Interviewer: A methionine sits amid a greasy patch on our target, a hydrolase from an unclassified Nostoc. The target sequence is: MSAPSVGSIFFDIGDTLATASITSGGTRLVLTVLPGVLSVLTKLRDNSIPLGIISNTPDNFTQAMMERSLSDAGLFDFFSPELLIYSSEVGLRKDSVMIFCFAADRAGFPHERNKCLFVGEKSTERHFAKVADFKFFENPNDVLTWIMAREG

The starting minibinder, 94 residues long, is: SVTKEDIEEVIELLKRALEEKELSEEDREIVERAIEGLEEAIEKPLYGVSVLYTRKYKRGDEIHELLVMFLKKKDGKYRVYIYERELDKLLQFD

Structure prediction before any mutation:
């Protein structure tokens, strides 16, 4: 029996992909990519898995500001633009199940949310991701290990 | 943007679910409360781009929060998500 297929993998940004700081009077997000993250994202992309982001962002941050920050860090091109989900843009935060339902819907899996994976480290995120039927991982290496073990 | 007609369409979808689906007593109550919240929303101006409506209501001696999100599908019809926070229950209807 083969393992269930993976539809999309969504990542938190802070302390998952990068450390983050805000400069320029609160208008610039500077991301410093964590060790090993680019290698993990490359391997996931090589397996043709669509990648996205679910992030709580400051209310004043636009899609363009987030794309600039991701591009400056070398992260933007790994992700499908339609799967970049920022609380400041969609009006949903990871303090409820709804942002995860929204993400799965946008990814094309509204009835198969268990094909969506979320990588983050907060217990509230784990709770709501699981209520939405997402599979949860605490760091990028864990999801990659799980994917590669399934591919055998 | 969300129109009054969009909200009316979602209300009708939920009313059909009450008639056609096997819902537990608890799930039926959640859907009925969601309908009440949406009917209140029709009577008041909607502010901003909102895909999420929230309503607090009294259930016994407790205050519960109910969240409703509806998203338009490619065929122009809605998918509706209802989350009852205190019961930790998610419902989904097409």
């Amino acid at each position: 029996m083969s393992a269930p297929s993976v539809g999309s993998i969504f990542f938190d940004i802070g302390d998952t992909l990068a450390t983050a700081s805000i400069t320029s009077g609160g208008t610039r997000l500077v991301l410093t990519v964590l060790p090993g993250v680019l290698s993990v994202l490359t391997k996931l992309r090589d397996n043709s898995i669509p990648l996205g982001i679910i992030s709580n962002t400051p209310d004043n941050f636009t899609q363009a500001m987030m794309e600039r920050s991701l591009s400056d860090a070398g992260l933007f091109d790994f992700f499908s633009p339609e799967l970049l989900i920022y609380s400041s843009e969609v009006g949903l935060r990871k303090d409820s199940v709804m942002i995860f339902c929204f993400a799965a819907d946008r990814a094309g899996f509204p009835h198969e949310r268990n094909k969506c994976l979320f990588v983050g480290e907060k217990s509230t995120e784990r709770h709501f991701a699981k209520v939405a039927d997402f599979k949860f991982f605490e760091n990028p290496n864990d999801v990659l290990t799980w994917i590669m073990a399934r591919e055998g | 943007s969300v129109t009054k007609e969009d909200i009316e369409e979602v209300i009708e979808l939920l009313k059909r679910a009450l008639e056609e689906k096997e819902l537990s007593e608890e799930d039926r109550e959640i859907v009925e409360r969601a309908i009440e919240g949406l009917e209140e929303a029709i009577e008041k101006p909607l502010y901003g781009v909102s895909v999420l409506y929230t309503r607090k209501y009294k259930r016994g001696d407790e205050i519960h929060e109910l969240l409703v999100m509806f998203l338009k599908k490619k065929d122009g019809k809605y998918r509706v998500y209802i989350y009852e926070r205190e019961l930790d229950k998610l419902l989904q209807f097409d």

How do they meet?

Designer: The binder lays a four-stranded sheet across that methionine, the target's Met98, and the surrounding helices and loops. Every structure here, and every verdict on binding, comes from computation rather than measurement. Each variant is built on the current lead and compared with it.

Interviewer: With L67P and M69P, does the binder become less sticky?

Designer: Yes, far less, by prediction. Both positions lie in its second strand, where Leu67 rests on the target's Met98, and Met69 on the target's Leu92, Met98, Cys101 and Phe102. The variant has no reliable docked structure. Proline lacks the backbone NH that strands use to pair, so the sheet itself may suffer.

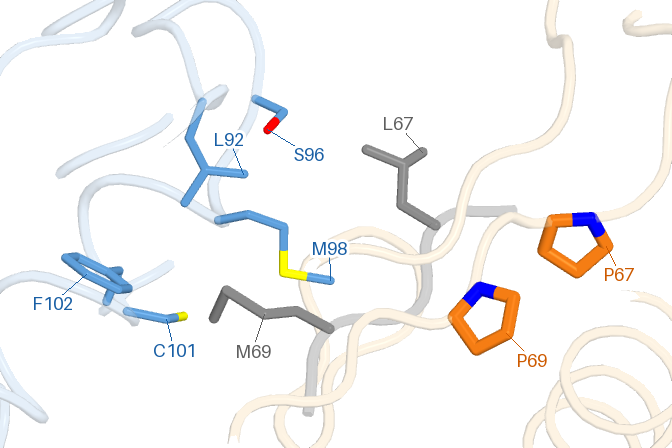
L67P and M69P overlaid on the earlier pose near target Leu92, Met98 and Phe102, with old side chains gray, new ones orange and target residues blue. Here and below, any dashes link polar atoms that lie close in one sampled model; only those that persist from model to model count as bonds in the text.

Interviewer: Is the variant with Y83L and D88L a weaker or stronger partner?

Designer: Much weaker, the model says, with no dependable placement. The binder's Tyr83, in strand three, covers target Val97 and Phe128, while its Asp88, in strand four, hydrogen-bonds to target His127. Leucine offers neither the broad ring nor the polar group.

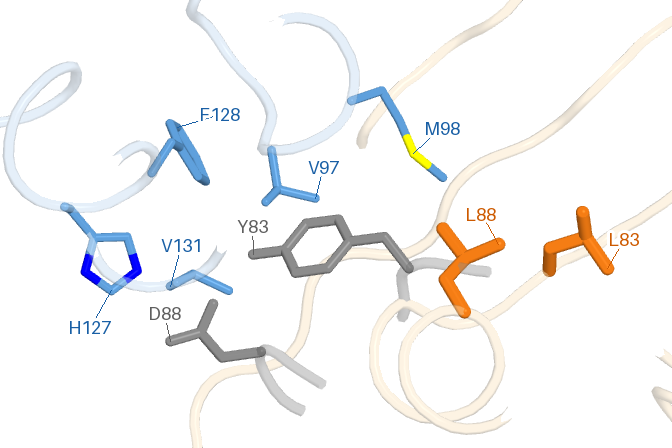
Y83L and D88L overlaid on the earlier pose near target Val97, His127 and Phe128.

Interviewer: Were the binder to carry R85K and L90V, how would it fare?

Designer: Likely worse than the current lead. Its loop residue Arg85 hydrogen-bonds to the backbone of target Asp95, a bond lysine doesn't keep. In strand four, Leu90 touches target Val97 and Cys101, but the shorter valine reaches only Val97. A new contact between binder Tyr83 and target Met98 apparently can't compensate.

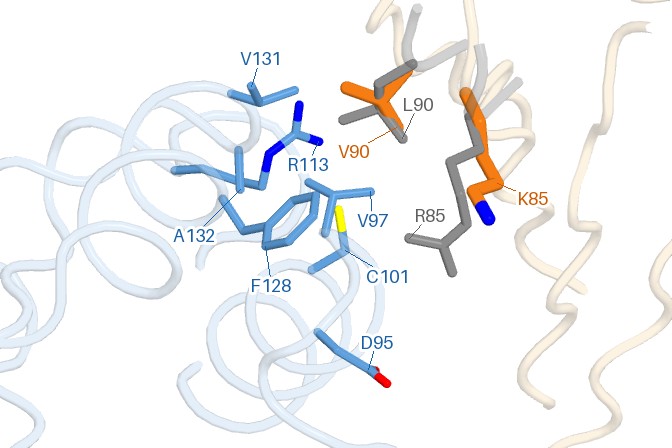
R85K and L90V with target Asp95, Val97 and Cys101.

Interviewer: True or false: R79Y with Y83M boosts affinity.

Designer: False; predicted affinity falls sharply, and the docking becomes uncertain. The binder's Arg79, in strand three, forms a salt bridge with target Asp105 and leans on target Pro110. Tyrosine can't supply that charge, and methionine trades Tyr83's rigid ring for a flexible chain. Either could be responsible.

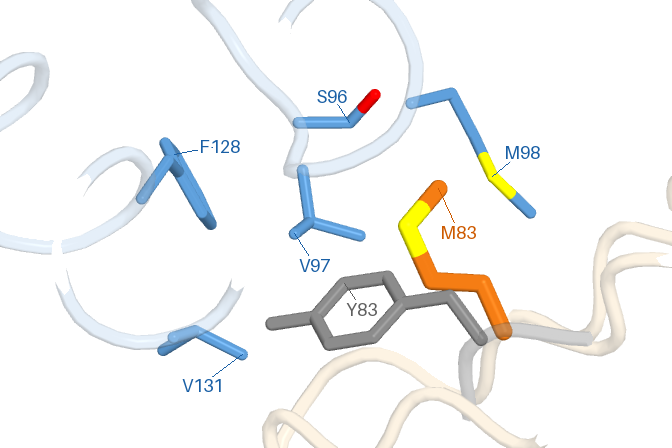
Y83M overlaid on the earlier pose near target Val97 and Phe128.

Interviewer: Do Y81Q and Q92K make it less sticky?

Designer: Yes, much less in the prediction, which finds no convincing pose. The binder's Tyr81, in strand three, lies against target Met98 and Cys101 and hydrogen-bonds to target Asp105. Its Gln92, in strand four, bonds to the target's His111, Arg113 and Pro110 backbone. Glutamine gives up the ring, while lysine can't accept hydrogen bonds and may repel that arginine.

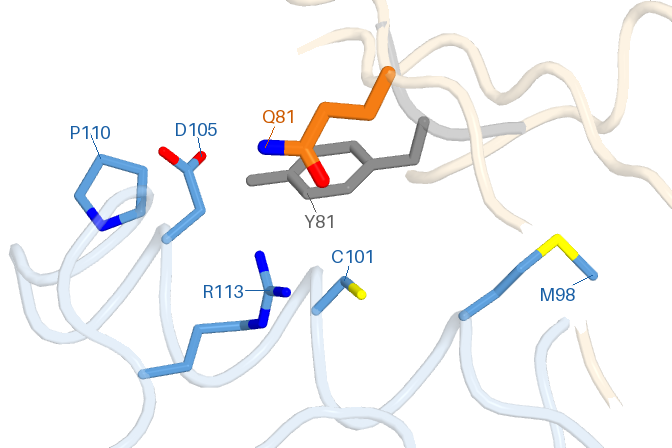
Y81Q with target Met98, Cys101 and Asp105.

Interviewer: With L71Y and D88R, is it a weaker or stronger partner?

Designer: Far weaker, as modelled. Binder Leu71, in strand two, touches target Phe102 and Asp105; tyrosine keeps only Phe102. Arginine at 88 loses the bond to target His127. The damage seems to spread: binder Tyr83 swaps target Phe128 for Val131, and binder Arg85 releases the target's backbone.

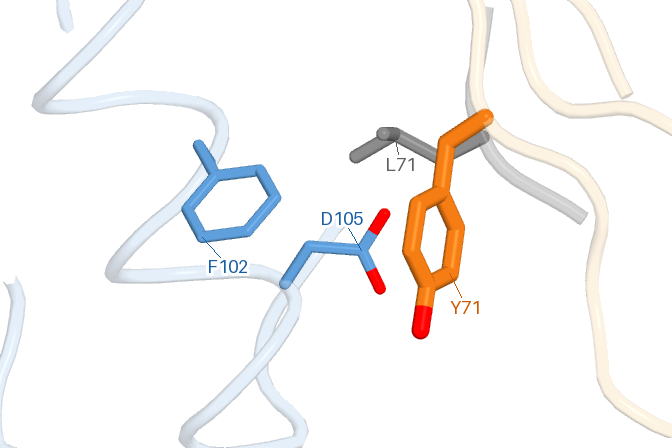
L71Y with target Phe102 and Asp105.

Interviewer: How would it fare with E19K and L67E?

Designer: Likely better, so both are carried forward in a new lead. Binder position 19, in the first helix, has no lasting target contact either way. At 67, leucine's contact with target Met98 gives way to a glutamate hydrogen bond with target Ser96. That loop serine plausibly suits a polar partner, though the replacements aren't tested separately.

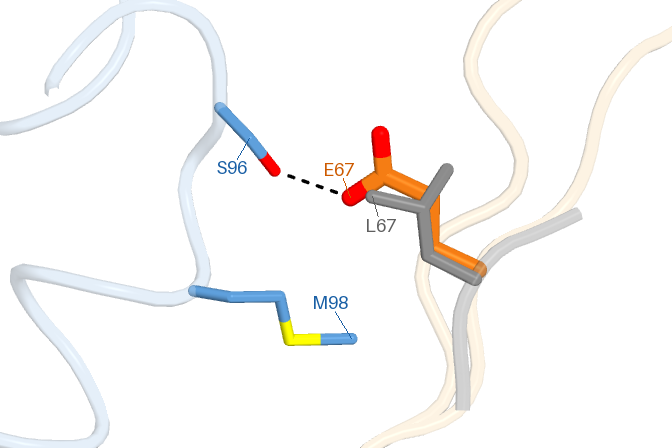
L67E with target Ser96 and Met98.

Interviewer: True or false: D27E with V51Y boosts affinity.

Designer: True, computed affinity rises, and both join the current lead. Binder position 27, in the second helix, stays clear of the target. Its loop residue Val51 touches only target Leu92, whereas tyrosine also reaches target Phe102 and hydrogen-bonds to the backbone of target Val90. That suggests the tyrosine contributes most, without proving it.

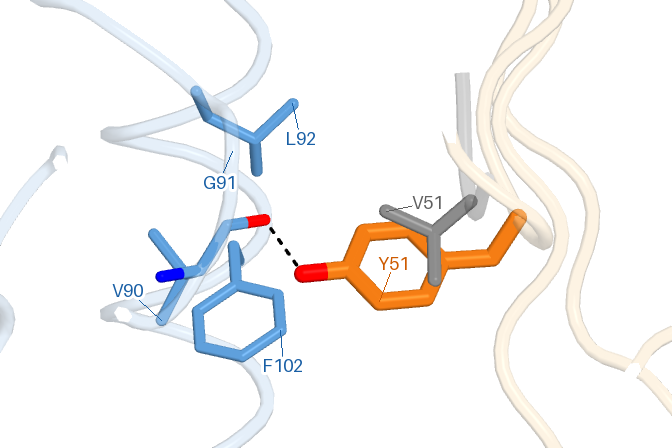
V51Y with target Val90, Leu92 and Phe102.

Interviewer: Does the variant with E67D and L90A become less sticky?

Designer: Yes, it's predicted to. Aspartate, one carbon shorter than glutamate, loses the bond to target Ser96 and sits against target Met98. Alanine merely grazes target Val97 and Val131, giving up Cys101. Binder Tyr81 gains some packing against target Asp105, but both replacements look too short.

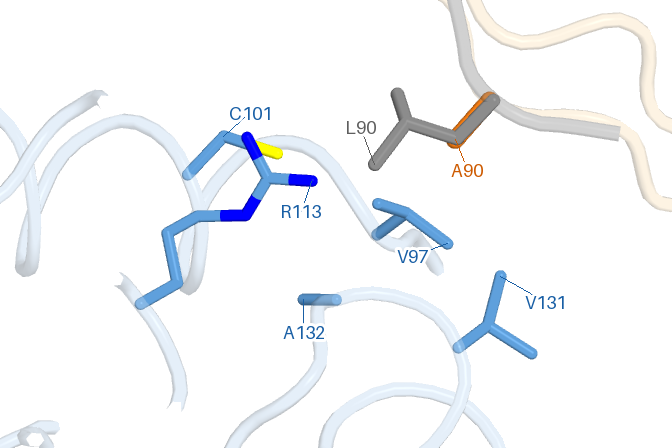
L90A with target Val97, Cys101 and Val131.

Interviewer: Do Y51W and L90G give a weaker or stronger partner?

Designer: Weaker, the calculation indicates. Tryptophan rests on target Val90 but loses tyrosine's backbone bond and its contacts with target Leu92 and Phe102, so a larger ring needn't cover more. Glycine leaves nothing to meet target Val97 and Cys101. Binder Tyr81 again settles against target Asp105.

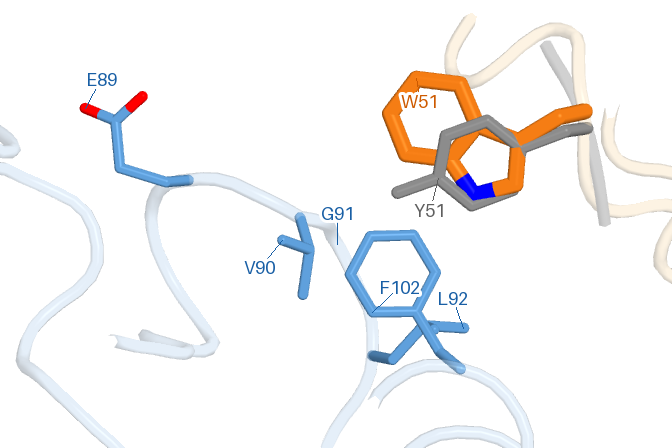
Y51W with target Val90, Leu92 and Phe102.

Interviewer: Suppose it carries E67N and D88T. How does it fare?

Designer: Likely far worse than the current lead. Asparagine forfeits the bond to target Ser96 and only brushes target Met98. Threonine touches target Val131 instead of bonding to His127. Binder Arg85 also loses its backbone bond, as it does with D88R, hinting that Asp88 helps position that loop.

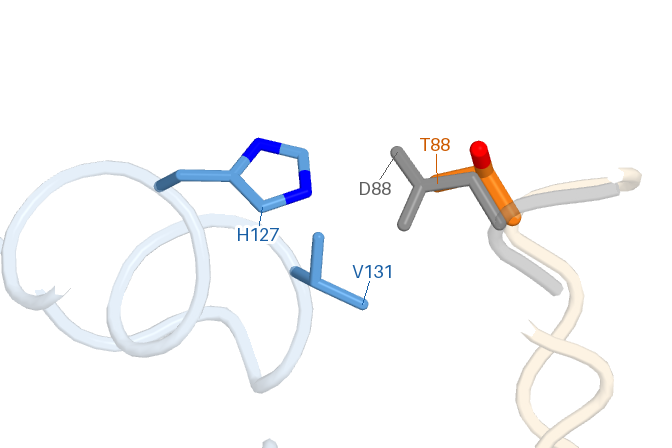
D88T with target His127 and Val131.

Interviewer: True or false: Y83I with L90Q raises affinity.

Designer: False; expected affinity drops steeply. Isoleucine touches target Val97 and Met98 but abandons Phe128. Glutamine leaves the greasy contacts of binder Leu90 to bond with the backbone of target Val131. The binder shifts, its Asp88 losing target His127 and its Tyr51 losing target Val90 and Leu92. One new hydrogen bond seems poor payment for that.

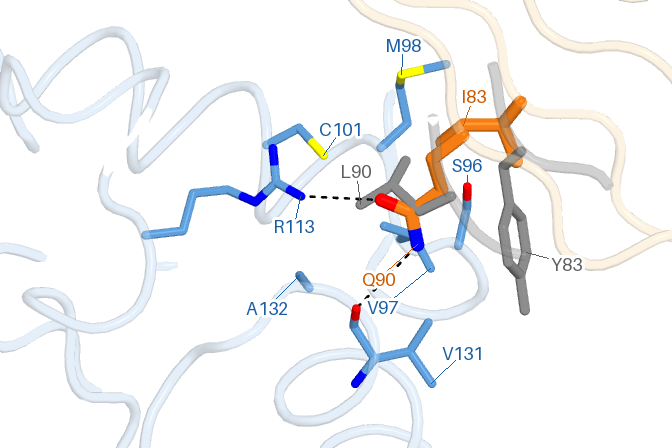
Y83I and L90Q with target Val97, Met98, Cys101 and Val131.

Interviewer: With E67D and M69Q, is it less sticky?

Designer: Yes, far less, the model predicts. Aspartate scarcely reaches target Ser96 or Met98. Glutamine resembles methionine in length, but its polar tip presumably suits the patch poorly: it keeps target Met98 and loses Cys101 and Phe102. Binder Tyr51 also loses its hold on target Val90, Leu92 and Phe102.

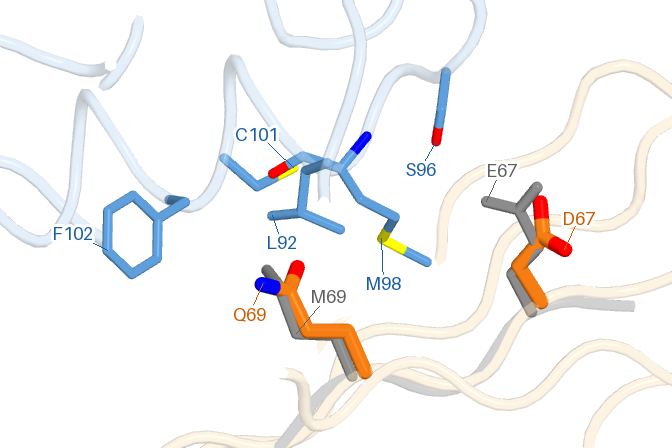
E67D and M69Q with target Ser96, Met98, Cys101 and Phe102.

Interviewer: Is the L71D and I82V variant a weaker or stronger partner?

Designer: Weaker, by prediction. Aspartate gives up leucine's packing on target Phe102 and puts a negative charge beside target Asp105, which probably repels it. Binder position 82, in strand three, only skims target Met98 either way. Binder Tyr51 and Met69 gain packing on target Val90 and Leu92 respectively, apparently too little to help.

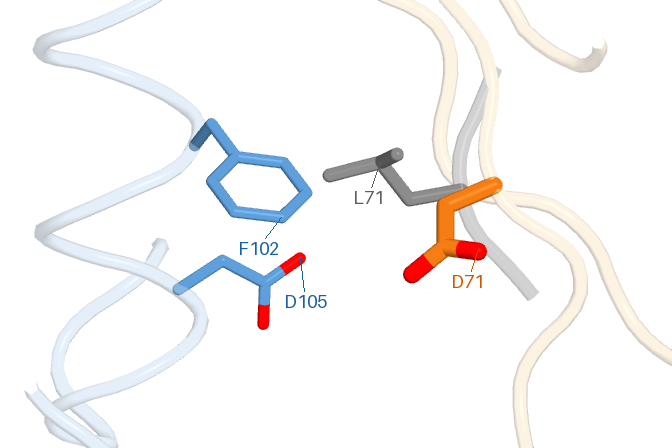
L71D with target Phe102 and Asp105.

Interviewer: How would the binder fare with P45G and V49G?

Designer: Likely better than the current lead, so both are kept. These are binder loop positions: Pro45 has no persistent target contact, Val49 just brushes target Val90 and Gly91, and neither glycine holds a contact. Added flexibility might help the loop settle, but the contacts don't explain the gain.

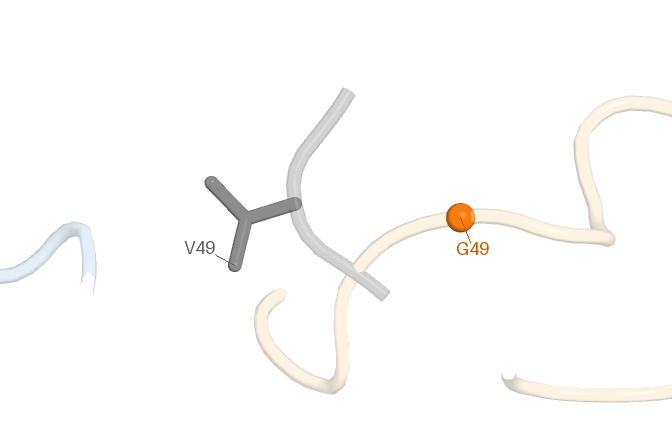
V49G with the old binder overlaid on the new pose and no target residue near enough to be drawn.

Interviewer: Which design comes out best overall?

Designer: That one, combining E19K, D27E, P45G, V49G, V51Y and L67E. It is predicted to bind far better than the start, with a confidently modelled interface. Its sequence is: SVTKEDIEEVIELLKRALKEKELSEEEREIVERAIEGLEEAIEKGLYGGSYLYTRKYKRGDEIHELEVMFLKKKDGKYRVYIYERELDKLLQFD

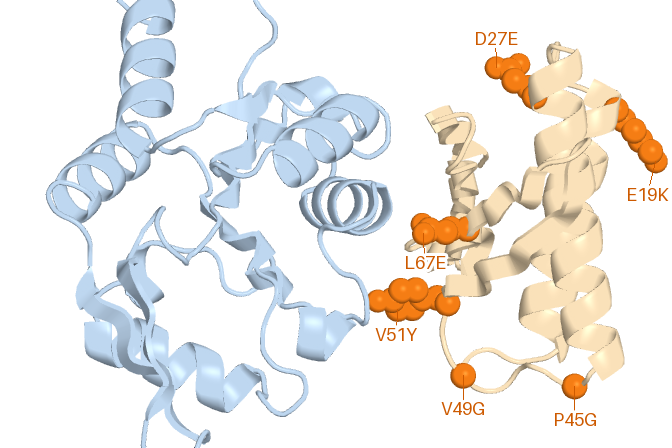
The final complex, with the target pale blue, the binder pale orange and side chains that differ from the start as orange spheres.

Interviewer: So what does this target want from a binder?

Designer: The predictions favor a greasy centre ringed by polar partners, though the paired replacements leave each position's share uncertain. In the centre, they favor the binder's Met69, Leu71, Tyr81, Tyr83 and Leu90, long nonpolar or aromatic side chains covering the target's Val97, Met98, Cys101, Phe102 and Phe128. At one edge, binder Tyr51 combines packing with a backbone hydrogen bond, and joins binder Leu52 on target Leu92.

Around the rim, they favor binder Glu67 reaching target Ser96, Arg79 pairing with target Asp105, Arg85 holding the backbone of target Asp95, and Asp88 meeting target His127. The binder's Gln92 and Asp94 both bond to target His111, though Asp94 is never varied.

They disfavor prolines in the second strand, small or polar replacements in the centre, shorter side chains at binder position 67, and a negative charge beside target Asp105. Bulk alone isn't rewarded either: the favored side chains have both the reach and the chemistry to match what lies opposite.